# Reading the interface between a minibinder and a TlpA family reductase

The target is a TlpA family protein disulfide reductase from Comamonadaceae.

Target sequence: MNTWNRRQSLGALGACGVAALVPAFAAEPQPAFERSDWPRGTPTPKLETLNLDGQAVKLSDLKGRAVLLNFWASWCEPCRTEMPTLQGLPPLLGEDRLAVIALNFKEPPQRALRFVAQTGLTLPVWLDPLGEHARAWGVRVFPTTVLIDRQGRAHQRVRGEVDWSGNEALGWVERLIAQ

Starting binder sequence: SRRARRLRRRLRRLLRRLARRYPRAIRPYGYTLSEDGDTFTVIVGAKGDDGHLYVESEDPDELLAEVEAFLEEIAAA

Structure prediction before any mutation:
Amino acid sequence: MNTWNRRQSLGALGACGVAALVPAFAAEPQPAFERSDWPRGTPTPKLETLNLDGQAVKLSDLKGRAVLLNFWASWCEPCRTEMPTLQGLPPLLGEDRLAVIALNFKEPPQRALRFVAQTGLTLPVWLDPLGEHARAWGVRVFPTTVLIDRQGRAHQRVRGEVDWSGNEALGWVERLIAQ
Amino acid sequence: SRRARRLRRRLRRLLRRLARRYPRAIRPYGYTLSEDGDTFTVIVGAKGDDGHLYVESEDPDELLAEVEAFLEEIAAA
């Protein structure tokens, strides 16, 4: 039950002149994501954890490939929406050149397993059940994807849903791979 | 709990105020509030495809301040 919507501002009824405050030309959609550089002088955090099979995995073992580190949770609808476009990147750009890792935020592994079964997600899933890695990487919005170069250095962070199959995002990833 | 009910009312009021102030940038389609011991967790979706904000705190005042600051940052962007 969405009770806060029942308190719809009745002032908007009496002040319907508010509609005159919105210029038609200023209605261009804002981007669904925010892309920024990794903070200068901030080292790339380590990431050592378990995958869904209970195997130890380390970000440092992926050096030699660019990495998209995707922070997600099962309650996150925009995470689900973008995942198919992330899945397509390694086969498109070369699995020896790019890895995409889906890091599950603050959920028991059984929840992540259920999500994989329900969605057909094929990305490697790594676990952050206590949220310690999200905190160390400064991630509070989901999804967030960190773009990591072949030397294991974080270059950029993208906050929010992205169509990773679009030309703009492909350009980001191709430039990342070239580093 | 009584603290959770009070926080829920304050959060609802905050989100409604921000949505009125920034109607194009902030359109929450929902939120969840959960409580585990002394810790509160709030998840807020400002727009369907902008991402979900996760805030965790033991202090309701700090929690609400963090939600407000972040959503105003989004609205100003």

All structures and binding effects described here are computed predictions, not measurements.

## The binder's third strand and its flanks

Design 1: what does Arg24→Ile + Asp49→Glu + Glu66→Asn do to the starting binder, our first reference? Binder Arg24 has no lasting contact, Asp49 lies against target Ala32 and the like-charged Glu161, and binder Glu66 forms a salt bridge with target Arg140.

Prediction: The modelled interaction gets weaker, and the reference stands. The binder cannot be placed reliably. Losing the salt bridge while keeping an acid near target Glu161 is a plausible cause.

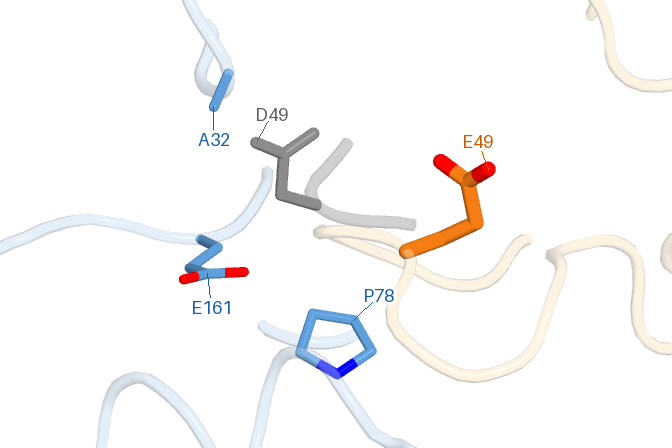
Asp49→Glu, laid onto the earlier pose near target Ala32 and Glu161, with the old side chain gray, the new one orange and target residues blue. Dashes in these pictures mark polar contacts in a single prediction; some don't hold up in repeat predictions, and the text doesn't count them.

Design 2: how does Asp50→His + Gly51→Tyr + Ile74→Val fare? On the binder's third strand, Asp50 grazes target Ala32 and Gly160, while Gly51 skims target Pro78, Val141, Phe142, Pro143 and Gly160. Ile74, in the binder's second helix, makes no lasting contact.

Prediction: The set is computed to be favorable and becomes the reference. The pose shifts, and binder Asp49 leaves target Glu161. His50 rests against target Ala32 and Glu161, with hydrogen bonds to the latter that include a backbone pairing. Tyr51 covers target Val141, Arg159 and Gly160 and hydrogen-bonds to Glu34 and Arg159. The strand edits probably supply the gain, since binder Val74 remains out of contact.

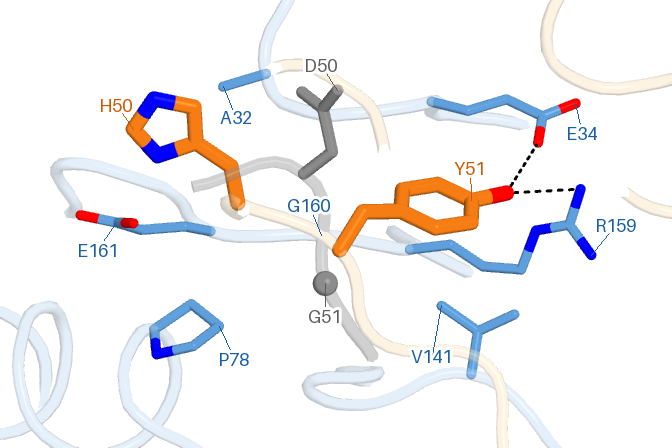
Gly51→Tyr + Asp50→His among target Ala32, Glu34, Val141, Arg159 and Glu161.

Design 3: what follows from Ala25→Tyr + Ile43→Val + Tyr54→Lys + Glu56→Tyr? Binder Ala25, in a loop, brushes target Gln30, and Ile43, on the second strand, meets target Trp75. Tyr54 sits among target Trp75, Phe105, Lys106 and Phe142 and pairs with the Arg140 backbone. Binder Glu56 forms a salt bridge with target Lys106.

Prediction: The modelled interaction gets much weaker, so the edits are dropped. In a different pose, binder Tyr56 occupies the former site of Tyr54, Lys54 pairs with the target's Phe142 backbone, and binder Val43 loses contact. The exchange suggests that this aromatic patch prefers a ring.

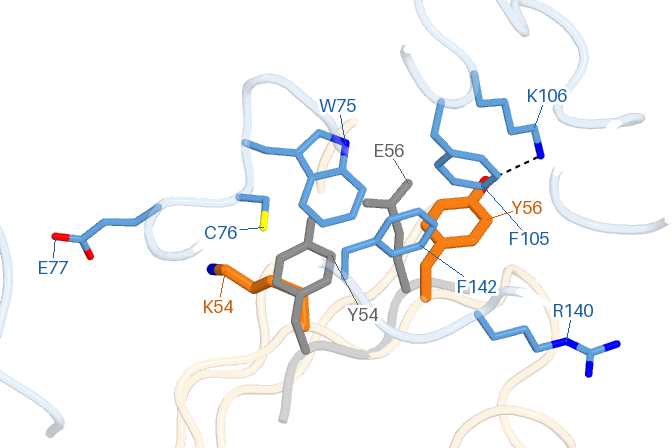
Tyr54→Lys + Glu56→Tyr near target Trp75, Phe105, Lys106 and Phe142, with the old binder laid onto the new pose.

## Around target Arg159 to Glu161

Design 4: what about Arg24→Asn + Ile43→Trp + His50→Lys + Leu53→Tyr? Binder Arg24 just reaches target Gln30, Ile43 meets target Trp75, His50 engages target Ala32 and Glu161, and binder Leu53 leans on target Arg140.

Prediction: This combination is computed to be strongly unfavorable, and no dependable pose emerges. Lysine might seem a natural partner for target Glu161, but it does not rescue this set. The responsible edit is unknown.

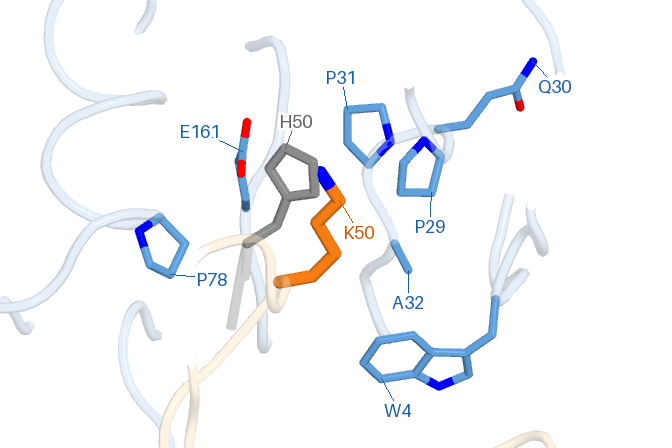
His50→Lys beside target Gln30, Ala32 and Glu161.

Design 5: how does the interface respond to Lys47→Tyr + His50→Ile + Tyr51→Phe? The binder's loop residue Lys47 skims target Gln30, Pro31 and Ala32. His50 hydrogen-bonds to target Glu161, and Tyr51 to target Glu34 and Arg159.

Prediction: The modelled interaction weakens, leaving design 2 as the reference. In a shifted pose, Tyr47 meets target Gln30 and Pro31, Ile50 keeps the backbone pairing, and Phe51 lies against target Phe33, Val141, Arg159 and Gly160. The other hydrogen bonds from positions 50 and 51 vanish, and the added packing apparently does not compensate here.

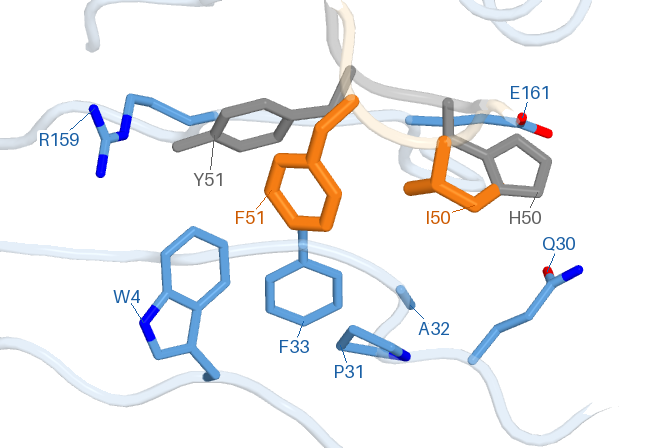
Tyr51→Phe + His50→Ile with target Ala32, Phe33, Arg159 and Glu161.

Design 6: what would you expect of Ala25→Tyr + Tyr51→Asn + Tyr54→Ile? Binder Ala25 brushes target Gln30, Tyr51 covers the surface around target Val141, and Tyr54 occupies the aromatic patch.

Prediction: A much weaker modelled interaction results, with no reliable placement. Replacing both rings with smaller side chains probably leaves their sites poorly filled.

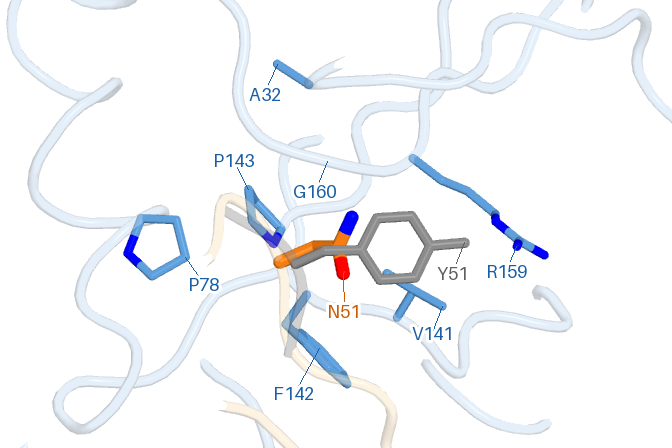
Tyr51→Asn near target Val141, Arg159 and Gly160.

Design 7: where does Arg24→Leu + His50→Lys + Tyr51→His + Tyr54→Thr lead? Binder Arg24 grazes target Gln30, His50 bonds to target Glu161, and the tyrosines cover target Val141 and the aromatic patch.

Prediction: Together they are computed to be very unfavorable. The pose is uncertain, but disturbing several well-engaged strand positions at once is a likely cost.

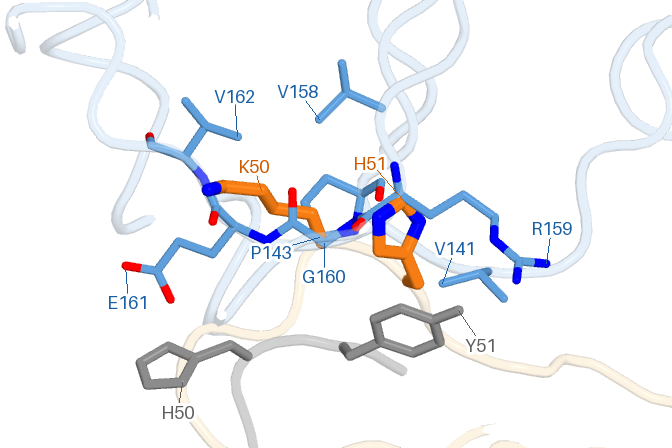
His50→Lys + Tyr51→His, laid onto the earlier pose by target Val141, Arg159 and Glu161.

## Along the middle of the strand

Design 8: what happens with His50→Asp + Tyr51→Asp + His52→Tyr + Leu53→Tyr? Binder His50 and Tyr51 face the target's Arg159 to Glu161 stretch. His52 touches target Trp75 and Pro78 and pairs with the Phe142 backbone, while binder Leu53 meets target Arg140.

Prediction: The modelled interaction gets far weaker, and the new contacts cannot be assigned. The aspartates remove ring packing and may be repelled by target Glu34 and Glu161.

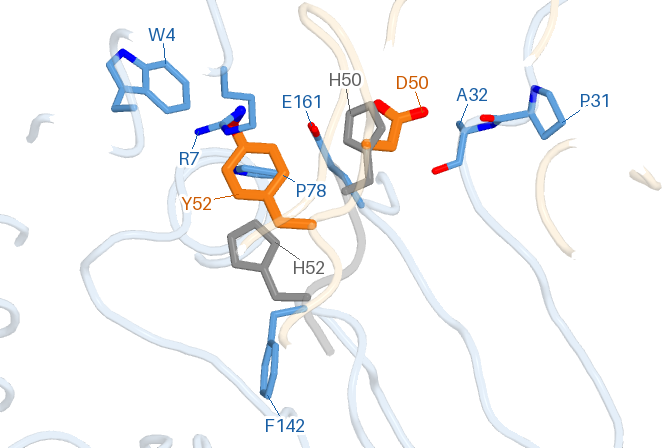
His52→Tyr + His50→Asp with target Ala32, Pro78, Phe142 and Glu161.

Design 9: how about Ile43→Gly + Tyr51→His + His52→Trp + Leu53→Ile? Binder Ile43 and His52 both touch target Trp75, Tyr51 covers target Val141, and Leu53 rests on target Arg140.

Prediction: These edits are computed to be highly unfavorable, without a trustworthy pose. Glycine removes a packing side chain and tends to destabilize strands, though any of the edits could contribute.

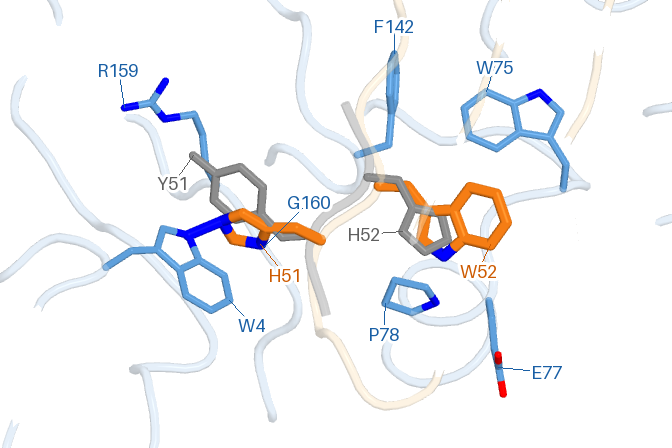
Tyr51→His + His52→Trp near target Trp75, Pro78, Phe142 and Arg159.

Design 10: what is the effect of His50→Met + Leu53→Lys + Glu56→Asp? The original residues respectively hydrogen-bond to target Glu161, lean on target Arg140 and form a salt bridge with target Lys106.

Prediction: The modelled interaction becomes much weaker, and the binder's position is unresolved. Lysine may repel target Arg140, while the shorter aspartate may struggle to reach target Lys106.

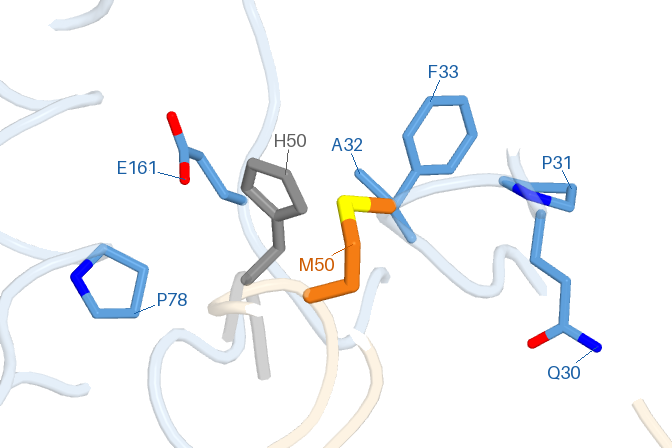
His50→Met, laid onto the earlier pose beside target Ala32, Phe33 and Glu161.

Design 11: which way does Ala25→Tyr + His52→Tyr + Glu56→Gln + Ala77→Leu go? Both binder alanines lightly touch target Gln30. His52 meets target Trp75, Pro78 and the Phe142 backbone, and binder Glu56 pairs with target Lys106.

Prediction: The set is computed to be unfavorable. Binder Tyr52 keeps the histidine's contacts, Tyr25 and Leu77 hydrogen-bond to target Gln30, and Leu77 also meets target Glu34. Target Lys106 trades its salt bridge for hydrogen bonds with binder Gln56 and Tyr54. The lost charge pair may matter, but the contacts do not clearly explain the result.

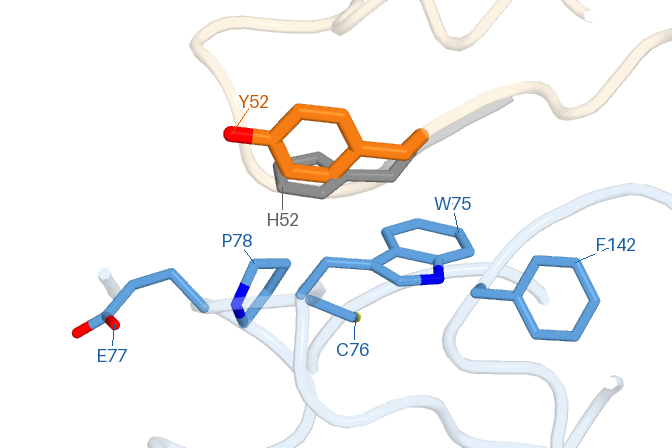
His52→Tyr against target Trp75, Pro78 and Phe142.

Design 12: what comes of Tyr51→Met + His52→Pro + Val55→Arg? Binder Tyr51 covers target Val141, Arg159 and Gly160, His52 pairs with the target's Phe142 backbone, and binder Val55 has no lasting contact.

Prediction: The modelled interaction weakens greatly, with no dependable pose. Proline is the leading suspect, because it lacks a backbone amide hydrogen and disrupts strand pairing.

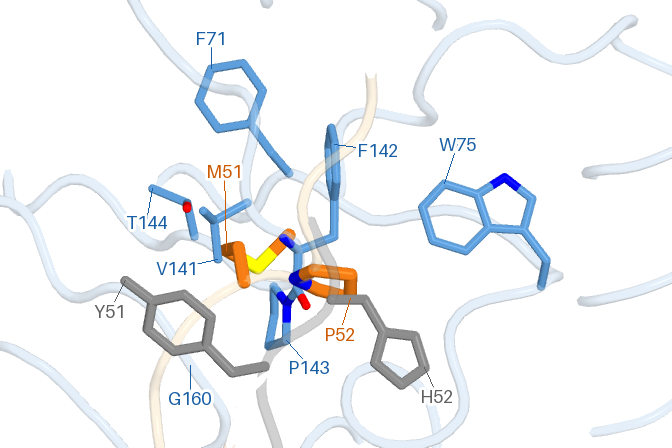
Tyr51→Met + His52→Pro, laid onto the earlier pose near target Trp75, Val141 and Phe142.

Design 13: how does Ile43→Leu + Lys47→Asn + Tyr54→Glu compare? Binder Ile43 meets target Trp75, Lys47 skims target Gln30 to Ala32, and binder Tyr54 fills the aromatic patch.

Prediction: It is computed to be strongly unfavorable, so design 2 remains the reference. No reliable placement emerges. Burying a carboxylate among aromatic rings would probably be costly, even with target Lys106 nearby.

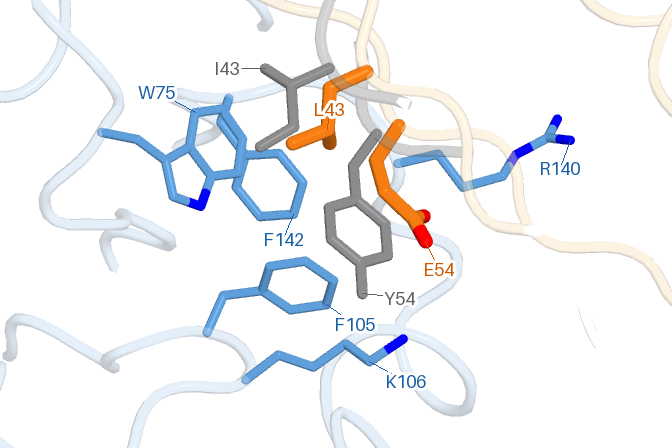
Tyr54→Glu + Ile43→Leu with target Trp75, Phe105, Lys106 and Phe142.

## Around target Arg140 and Val141

Design 14: what does Tyr51→Trp + Leu53→Phe + Tyr54→Phe + Phe70→Trp do? Binder Tyr51 and the helix residue Phe70 share target Val141, with Tyr51 also bonding to target Glu34 and Arg159. Binder Leu53 meets target Arg140, and Tyr54 the aromatic patch.

Prediction: The modelled interaction gets stronger, making this the reference. The pose shifts, bringing binder Lys47 against target Glu77. Trp51 retains only target Val141, while Trp70 touches both it and target Arg159. Phe54 preserves the tyrosine's contacts, and Phe53 lies on target Arg140. A ring beside arginine allows cation–π attraction, a possible source of the gain, although no edit is isolated.

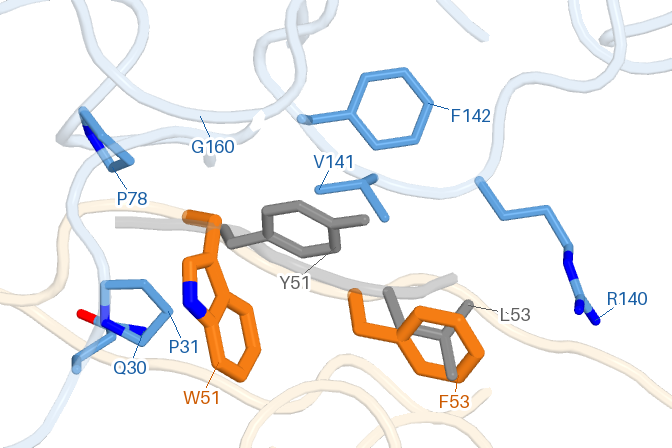
Tyr51→Trp + Leu53→Phe beside target Arg140, Val141 and Phe142.

Design 15: what about Trp51→Met + Phe54→Tyr + Trp70→Phe? Both binder tryptophans touch target Val141, Trp70 also reaches target Arg159, and Phe54 occupies the aromatic patch.

Prediction: This set is computed to be favorable and becomes the reference. The pose shifts again, and binder Lys47 leaves target Glu77. Met51 spreads across target Phe33, Val141, Arg159 and Gly160. Binder Tyr54 holds the patch, and Phe70 keeps only target Val141. Flexible methionine may fit this surface better than tryptophan, though the two reversions could also contribute.

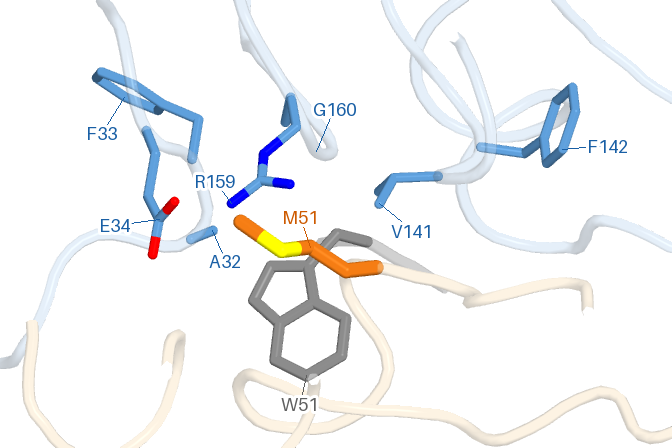
Trp51→Met among target Phe33, Val141, Arg159 and Gly160.

Design 16: how does His50→Arg + Met51→Ile + Tyr54→Phe fare? His50 engages target Ala32 and Glu161, Met51 spans target Phe33, Val141, Arg159 and Gly160, and binder Tyr54 sits in the aromatic patch.

Prediction: The modelled interaction gets far weaker, and the reference stands. In a shifted pose, Arg50 forms a salt bridge with target Glu161 and Phe54 keeps the patch, but Ile51 touches only target Gly160. Binder Thr32 and His52 newly meet target Asn2 and Trp4, respectively. Lost packing at position 51 may outweigh the new charge pair, although arginine could itself be a poor fit.

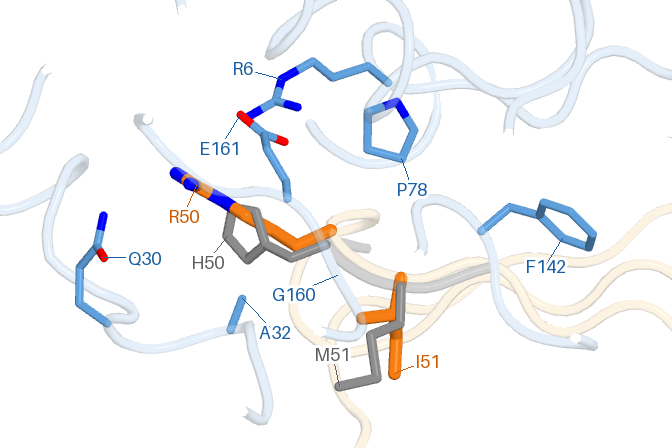
His50→Arg + Met51→Ile near target Ala32, Gly160 and Glu161, with the old binder laid onto the new pose.

## The whole interface

Design 15 is the best overall, with a modelled interaction far stronger than the start's. It carries Asp50→His + Gly51→Met + Leu53→Phe + Ile74→Val, and its interface is predicted with confidence.

Final binder sequence: SRRARRLRRRLRRLLRRLARRYPRAIRPYGYTLSEDGDTFTVIVGAKGDHMHFYVESEDPDELLAEVEAFLEEVAAA

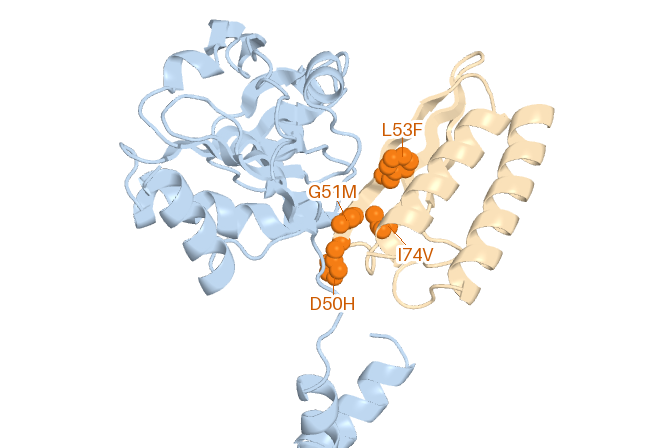
The final complex, with the target pale blue, the binder pale orange and side chains that differ from the start shown as orange spheres.

The predictions favor a binder strand whose positions 50, 52 and 54 pair with the backbones of target Glu161, Phe142 and Arg140. Because the edits come in groups, the side-chain preferences are inferences.

Along that strand, the favored pattern is histidine at 50 for hydrogen bonding, a broadly packing side chain such as methionine at 51, and histidine at 52 against target Trp75 and Pro78. Phenylalanine at 53 lies on target Arg140, and tyrosine or phenylalanine at 54 fills the aromatic patch. Around the strand, binder Ile43 and Phe70 add hydrophobic contact with target Trp75 and Val141, while binder Glu56, Glu66 and Glu73 form salt bridges with target Lys106, Arg140 and Arg159, respectively.

The predictions disfavor designs with a nonaromatic residue at 54, a short polar residue or isoleucine at 51, lysine or arginine at 50, proline within the strand, or a neutral residue in place of the glutamate at 56 or 66.